# Reading a minibinder interface, one substitution at a time

The target, a ubiquitin-like domain-containing protein from Chloroflexota: MTVKLVYRGKEYDVQEGMTVRDAIKKVGLQPETILAVHGGKLLTDDTILKSDMKTIKLVAVISGGSPLPCSRSLRTGEGWGEGVQ

The starting design, a 92-residue minibinder: GPVINIYLEEDDTPDGRLILAELEINLDKNNRVISAHTEDRYLYDPKTGYYEPYEGYPGFSIDSLAQIRRLLRVLKRHPKDYAEVIEVLENQ

The binder's first strand pairs with the target backbone at A60 and I62. Nearby, the target offers a hydrophobic surface of L35, V37, L42, V59 and V61, along with charged R8, E32, K41, D45 and K57 and a long loop running through L68.

Every structure and binding outcome here comes from a computational prediction, with nothing measured. Each step is compared with the best design so far, called the reference, and its substitutions carry forward only if it ranks higher.

## 1. R73->H/Y82->I

Binder R73 forms a salt bridge with target D45, while binder Y82 touches target V61 and hydrogen-bonds to the I62 backbone. So, R73->H/Y82->I: good idea or bad idea for binding?

Prediction: Bad idea; modelled binding drops. H73 meets target E32 instead, and I82 only grazes target C70. Losing the original polar links may explain the drop, but neither substitution is tested alone.

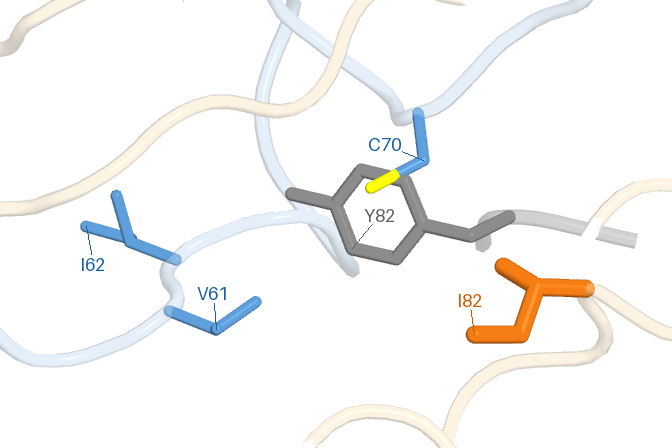
Y82->I, with the old side chain in gray, the new one in orange, and target V61, I62 and C70 in blue. The close-ups each come from a single predicted structure, whose polar contacts are dashed; the text goes by what most predictions agree on, which may be fewer bonds.

## 2. L8->R

On the binder's first strand, L8 rests against target L35, V59 and V61. Is L8->R predicted to strengthen or weaken binding?

Prediction: It is expected to weaken it. The binder shifts, and of those partners the arginine keeps only V59. A charged group probably fits poorly on this hydrophobic patch.

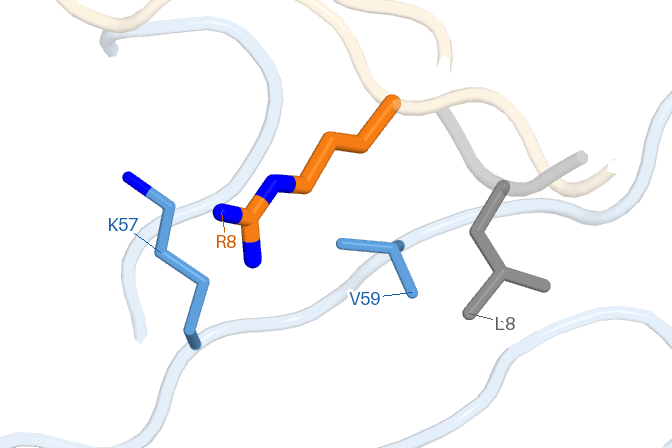
L8->R near target K57 and V59, with the old binder overlaid on the new pose.

## 3. Y7->A/D63->P

Binder Y7 pairs backbones with target I62 and touches L68; binder D63 makes a salt bridge to target K41. If Y7->A/D63->P were the only difference from the reference, would binding remain the same?

Prediction: Yes, computed binding is about the same. A7 keeps the backbone bond and the L68 contact, and P63 still leans on K41. Apparently neither the ring nor the salt bridge is essential.

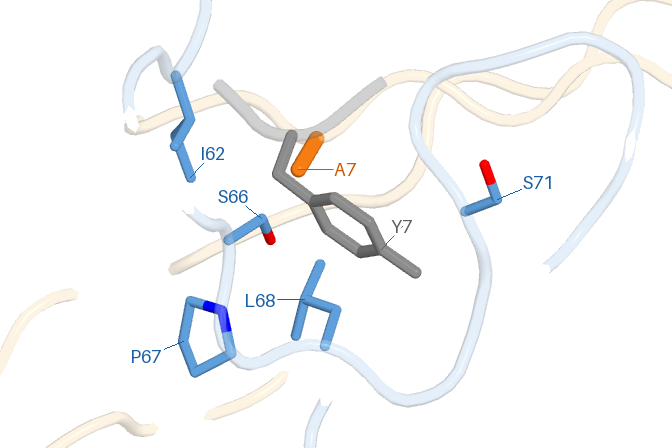
Y7->A beside target I62, P67 and L68.

## 4. Q67->I

In the binder's first helix, Q67 touches target L42 and hydrogen-bonds to its backbone. Is Q67->I a good idea or a bad one?

Prediction: A bad one, as predicted binding falls. Isoleucine touches target L42, L43 and T44, but its side chain cannot hydrogen-bond, and binder R77 loses its salt bridge to target E32. The missing hydrogen bond may contribute, though step 3 also loses it without evident cost.

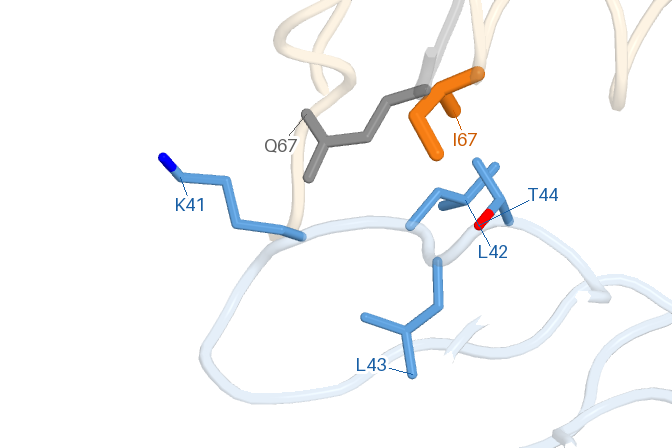
Q67->I alongside target K41, L42, L43 and T44.

## 5. F60->H

F60, in a binder loop, lies against target V37 and G40. Should we expect F60->H to strengthen or weaken binding?

Prediction: Modelled binding weakens sharply. Histidine finds no lasting contact, and the binder sits differently on the target. This spot likely needs a nonpolar ring, which the smaller, more polar histidine imitates poorly.

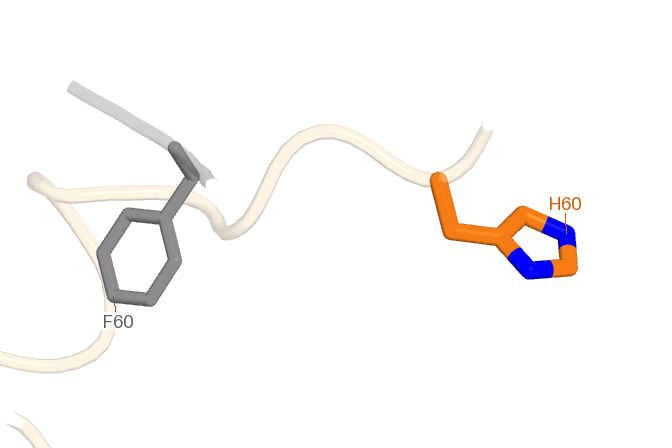
F60->H, with the old binder overlaid on the new pose and no target residue near enough to draw.

## 6. D81->N

From the binder's second helix, D81 hydrogen-bonds to the backbone of target G64 and G65. With D81->N as the only change, would binding stay the same?

Prediction: Yes, it is expected to stay roughly level. Asparagine keeps the bond to G64, suggesting that a neutral polar group serves as well as a charged one.

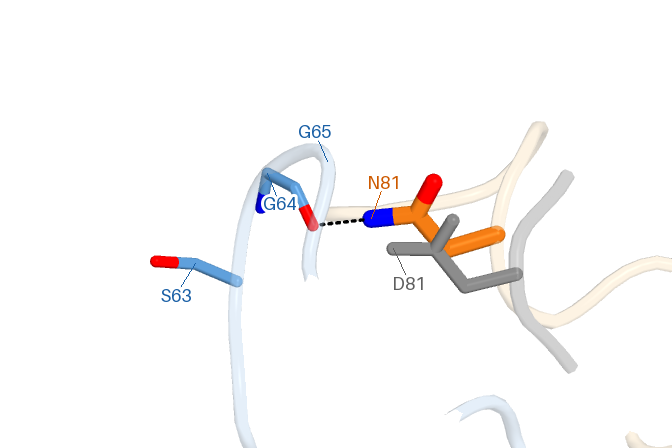
D81->N next to target S63, G64 and G65.

## 7. D12->I

D12, on the binder's first strand, forms a salt bridge with target R8. What about D12->I: good idea or bad?

Prediction: Good idea; predicted affinity rises, and this variant becomes the reference. Isoleucine gives up the salt bridge and settles against R8. Arginine has a hydrocarbon stem as well as a charge, and close contact with it may be worth more than an exposed ion pair.

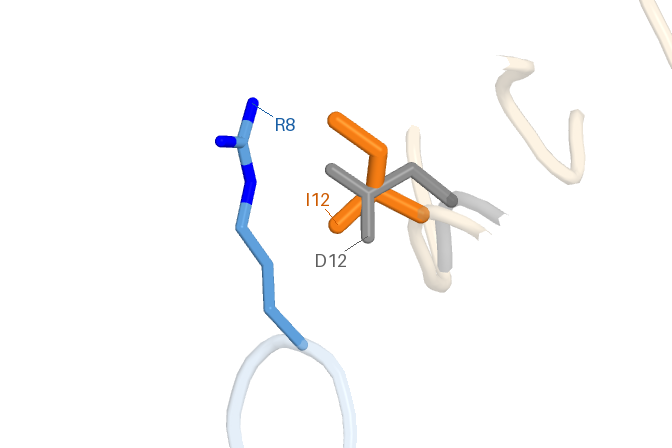
D12->I beside target R8.

## 8. I4->V/Y57->A

Binder I4, on the first strand, touches target L74, and binder loop residue Y57 touches target K57. Does I4->V/Y57->A strengthen or weaken binding?

Prediction: Neither; predicted binding stays about the same. V4 still reaches L74, while A57 has no consistent partner. Binder F60 gains contact with target K41 and L42, which may compensate.

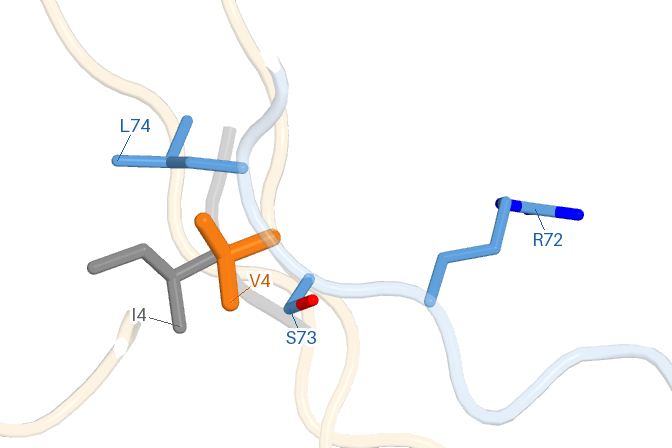
I4->V near target R72, S73 and L74.

## 9. I12->E/Y44->F

Binder I12 rests on target R8. On the binder's third strand, Y44 touches target P67 and L68 and hydrogen-bonds to the P67 backbone. Would binding remain the same with I12->E/Y44->F?

Prediction: Yes, computed binding hardly moves, so the reference keeps I12. F44 retains only the P67 contact, and E12 both lies along R8 and forms a salt bridge with it. This hints that step 7 owes more to side-chain contact than to removing a charge.

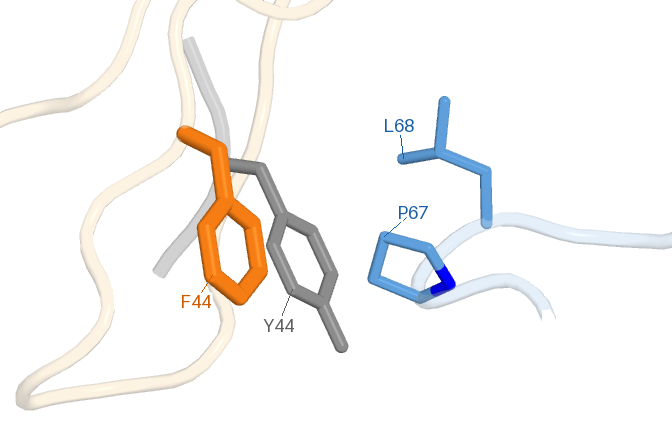
Y44->F with target P67 and L68.

## 10. V74->F

V74, in the binder's first helix, nestles among target E32, T33, L35 and V61. Good idea or bad idea to try V74->F?

Prediction: Bad idea; modelled binding drops steeply. The ring reaches target T33, I34, L35, A60 and V61, so lack of contact is not the explanation. It plausibly crowds a space suited to valine.

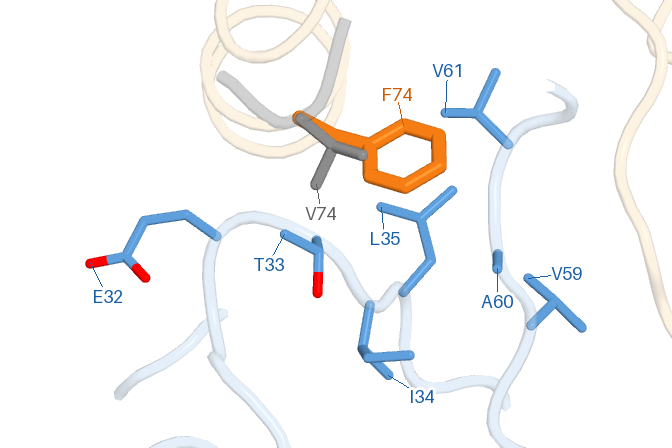
V74->F among target T33, I34, L35, A60 and V61.

## 11. E9->Y/F60->Y

Binder E9 forms a salt bridge with target R8 and pairs backbones with A60; binder F60 covers target V37 and G40. Is E9->Y/F60->Y predicted to strengthen or weaken binding?

Prediction: It is predicted to weaken it. Y9 keeps the backbone bond and trades the salt bridge for contact with target R8 and I62. Y60 keeps its partners, but binder Y7 and Y42 lose touch with target L68. Either bulk at position 9 or a hydroxyl at 60 could be responsible.

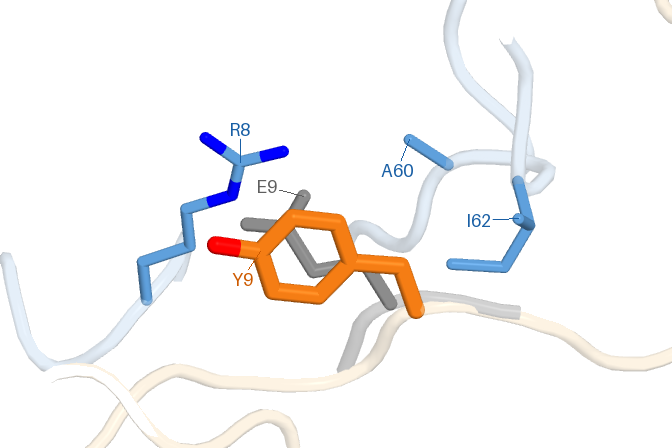
E9->Y beside target R8, A60 and I62.

## 12. S61->K

Binder loop residue S61 makes backbone hydrogen bonds with target G40 and L42. If S61->K were the sole difference, would binding remain the same?

Prediction: Yes, expected binding is much the same. Lysine preserves those bonds, presumably because they depend on the main chain and ask little of the side chain.

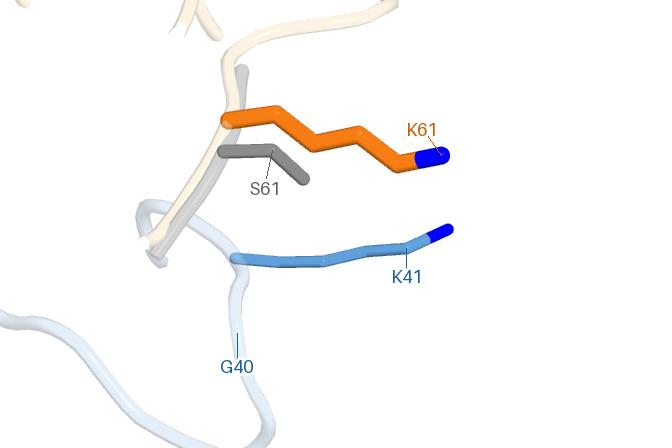
S61->K near target G40 and K41.

## 13. Y51->W/I62->W

Y51, on the binder's fourth strand, touches target L68 and P69, and the binder's own I62, in a loop, touches target L42. Is Y51->W/I62->W a good or a bad idea?

Prediction: A bad idea, with a large fall in computed binding. The binder adopts another pose, where W51 meets target L68 and W80 but W62 has no stable contact. Tryptophan may be too bulky for that loop, although the pair leaves the blame unresolved.

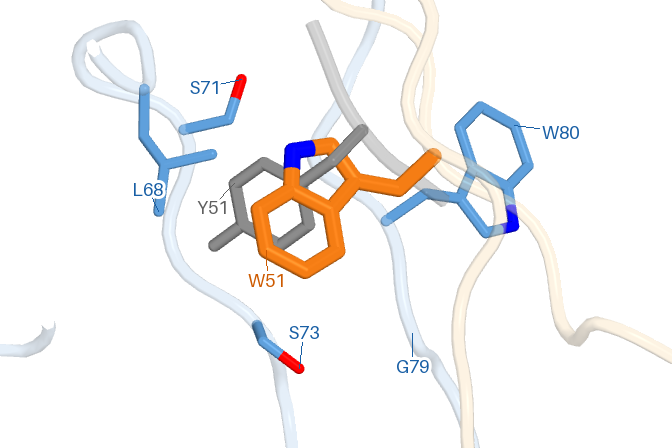
Y51->W near target L68, S71 and W80, with the old binder overlaid on the new pose.

## 14. I4->F/R70->K

Binder I4 touches target L74. In the binder's first helix, R70 hydrogen-bonds to the backbone of target P31 and I34, touches L42 and forms a salt bridge with D45. Will I4->F/R70->K strengthen or weaken binding?

Prediction: It is predicted to strengthen it, and both substitutions join the reference. F4 reaches target R75 as well as L74. K70 keeps arginine's interactions and adds target L35, which binder L8 and L71 now also contact. Either a snugger fit around L35 or the larger ring could supply the gain.

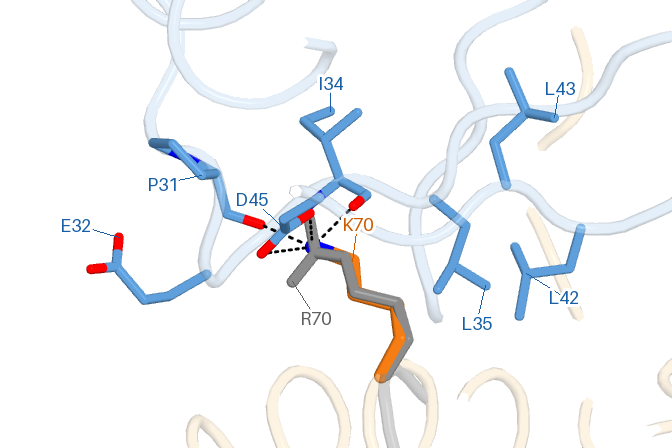
R70->K among target P31, I34, L35, L42 and D45.

## 15. S61->Y/Q67->S

Besides its backbone pairing, binder S61 now hydrogen-bonds to target K41, while binder Q67 bonds to the target's L42 backbone. Would S61->Y/Q67->S leave binding unchanged?

Prediction: Yes, modelled binding is about the same. Y61 keeps the backbone pairing and lies against target G40 and K41. S67 preserves the bond to L42, unlike isoleucine in step 4, which suggests that a polar side chain suits this position.

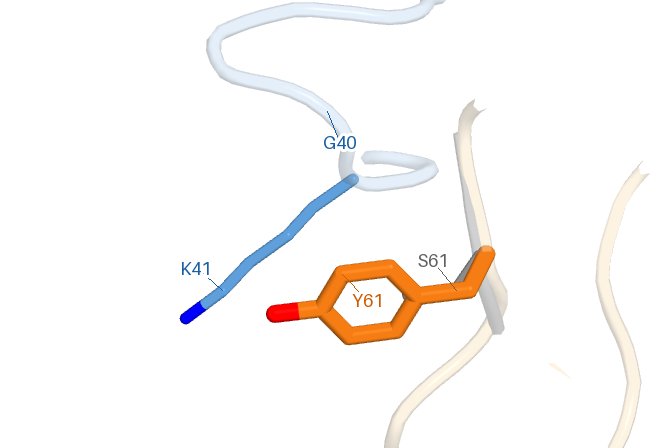
S61->Y beside target G40 and K41.

## 16. E9->I/R77->I

Binder E9 has its salt bridge to target R8. R77, in the binder's first helix, has another to target E32 and hydrogen-bonds to Q30. So, E9->I/R77->I: good idea or bad?

Prediction: Neither, really; predicted binding holds steady. I9 keeps the backbone bond to target A60 and touches target I62, while I77 still meets E32. The salt bridges may contribute little, or nonpolar contact may offset their loss.

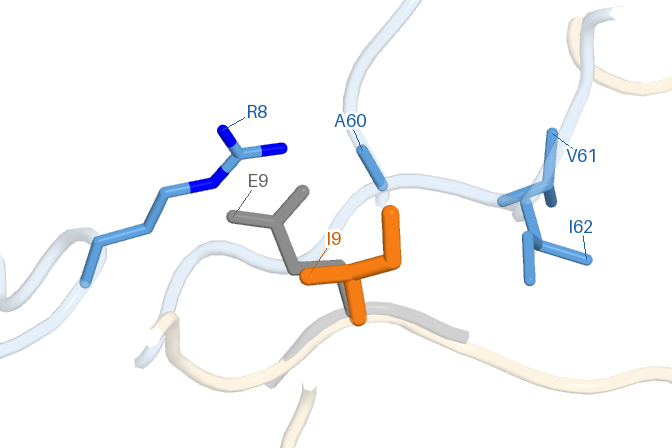
E9->I with target R8, A60, V61 and I62.

## 17. V3->I/E9->Q

V3, on the binder's first strand, only brushes target R75, T76 and G77; binder E9 engages target R8 and A60 as before. Is V3->I/E9->Q expected to strengthen or weaken binding?

Prediction: Neither; computed binding stays near the reference. I3 merely skims target W80. Q9 hydrogen-bonds to R8, keeps the A60 backbone bond and touches target I62, again suggesting that position 9 needs no charge.

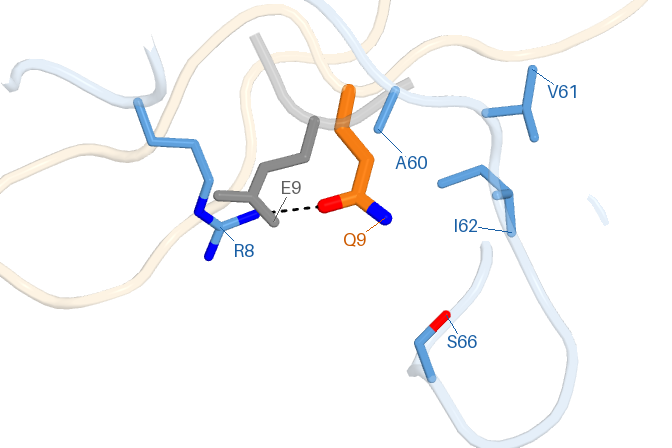
E9->Q near target R8, A60 and I62.

## What the target asks of a binder

The best design overall comes from step 14. It carries I4->F/D12->I/R70->K, has a confidently modelled interface and is predicted to bind far better than the start.

Its sequence: GPVFNIYLEEDITPDGRLILAELEINLDKNNRVISAHTEDRYLYDPKTGYYEPYEGYPGFSIDSLAQIRKLLRVLKRHPKDYAEVIEVLENQ

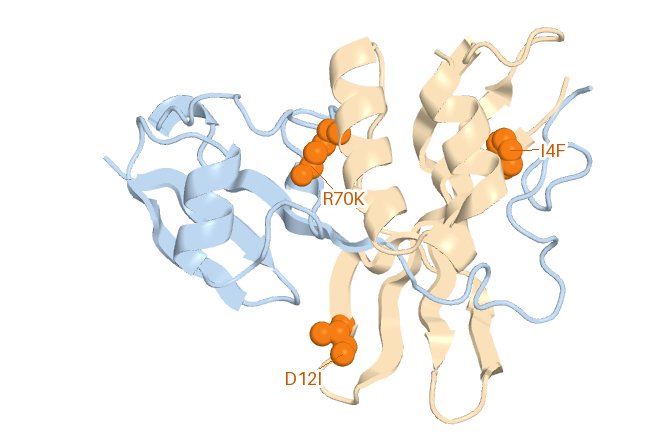
The whole final complex, with the target in pale blue, the binder in pale orange and side chains that differ from the start as orange spheres.

The predictions favor a binder anchored by backbone pairing, with its positions 7 and 9 against target I62 and A60, and its position 61 against target G40 and L42. These positions accept varied side chains, though tyrosine at 9 remains suspect.

The hydrophobic center appears more selective. It favors binder leucine at 8 and a small valine at 74 against target L35 and V61, and phenylalanine at 60 against target V37 and G40. Around it, the predictions favor a binder side chain at 12 that lies along target R8, a polar residue at 67, and phenylalanine at 4 together with lysine at 70. Salt bridges from binder positions 9, 63 and 77 look replaceable.

The changes to avoid, by these predictions, are arginine at binder position 8, histidine at 60, isoleucine at 67 and a bulky ring at 74. R73->H/Y82->I, E9->Y/F60->Y and Y51->W/I62->W are also disfavored, though each is judged only as a pair.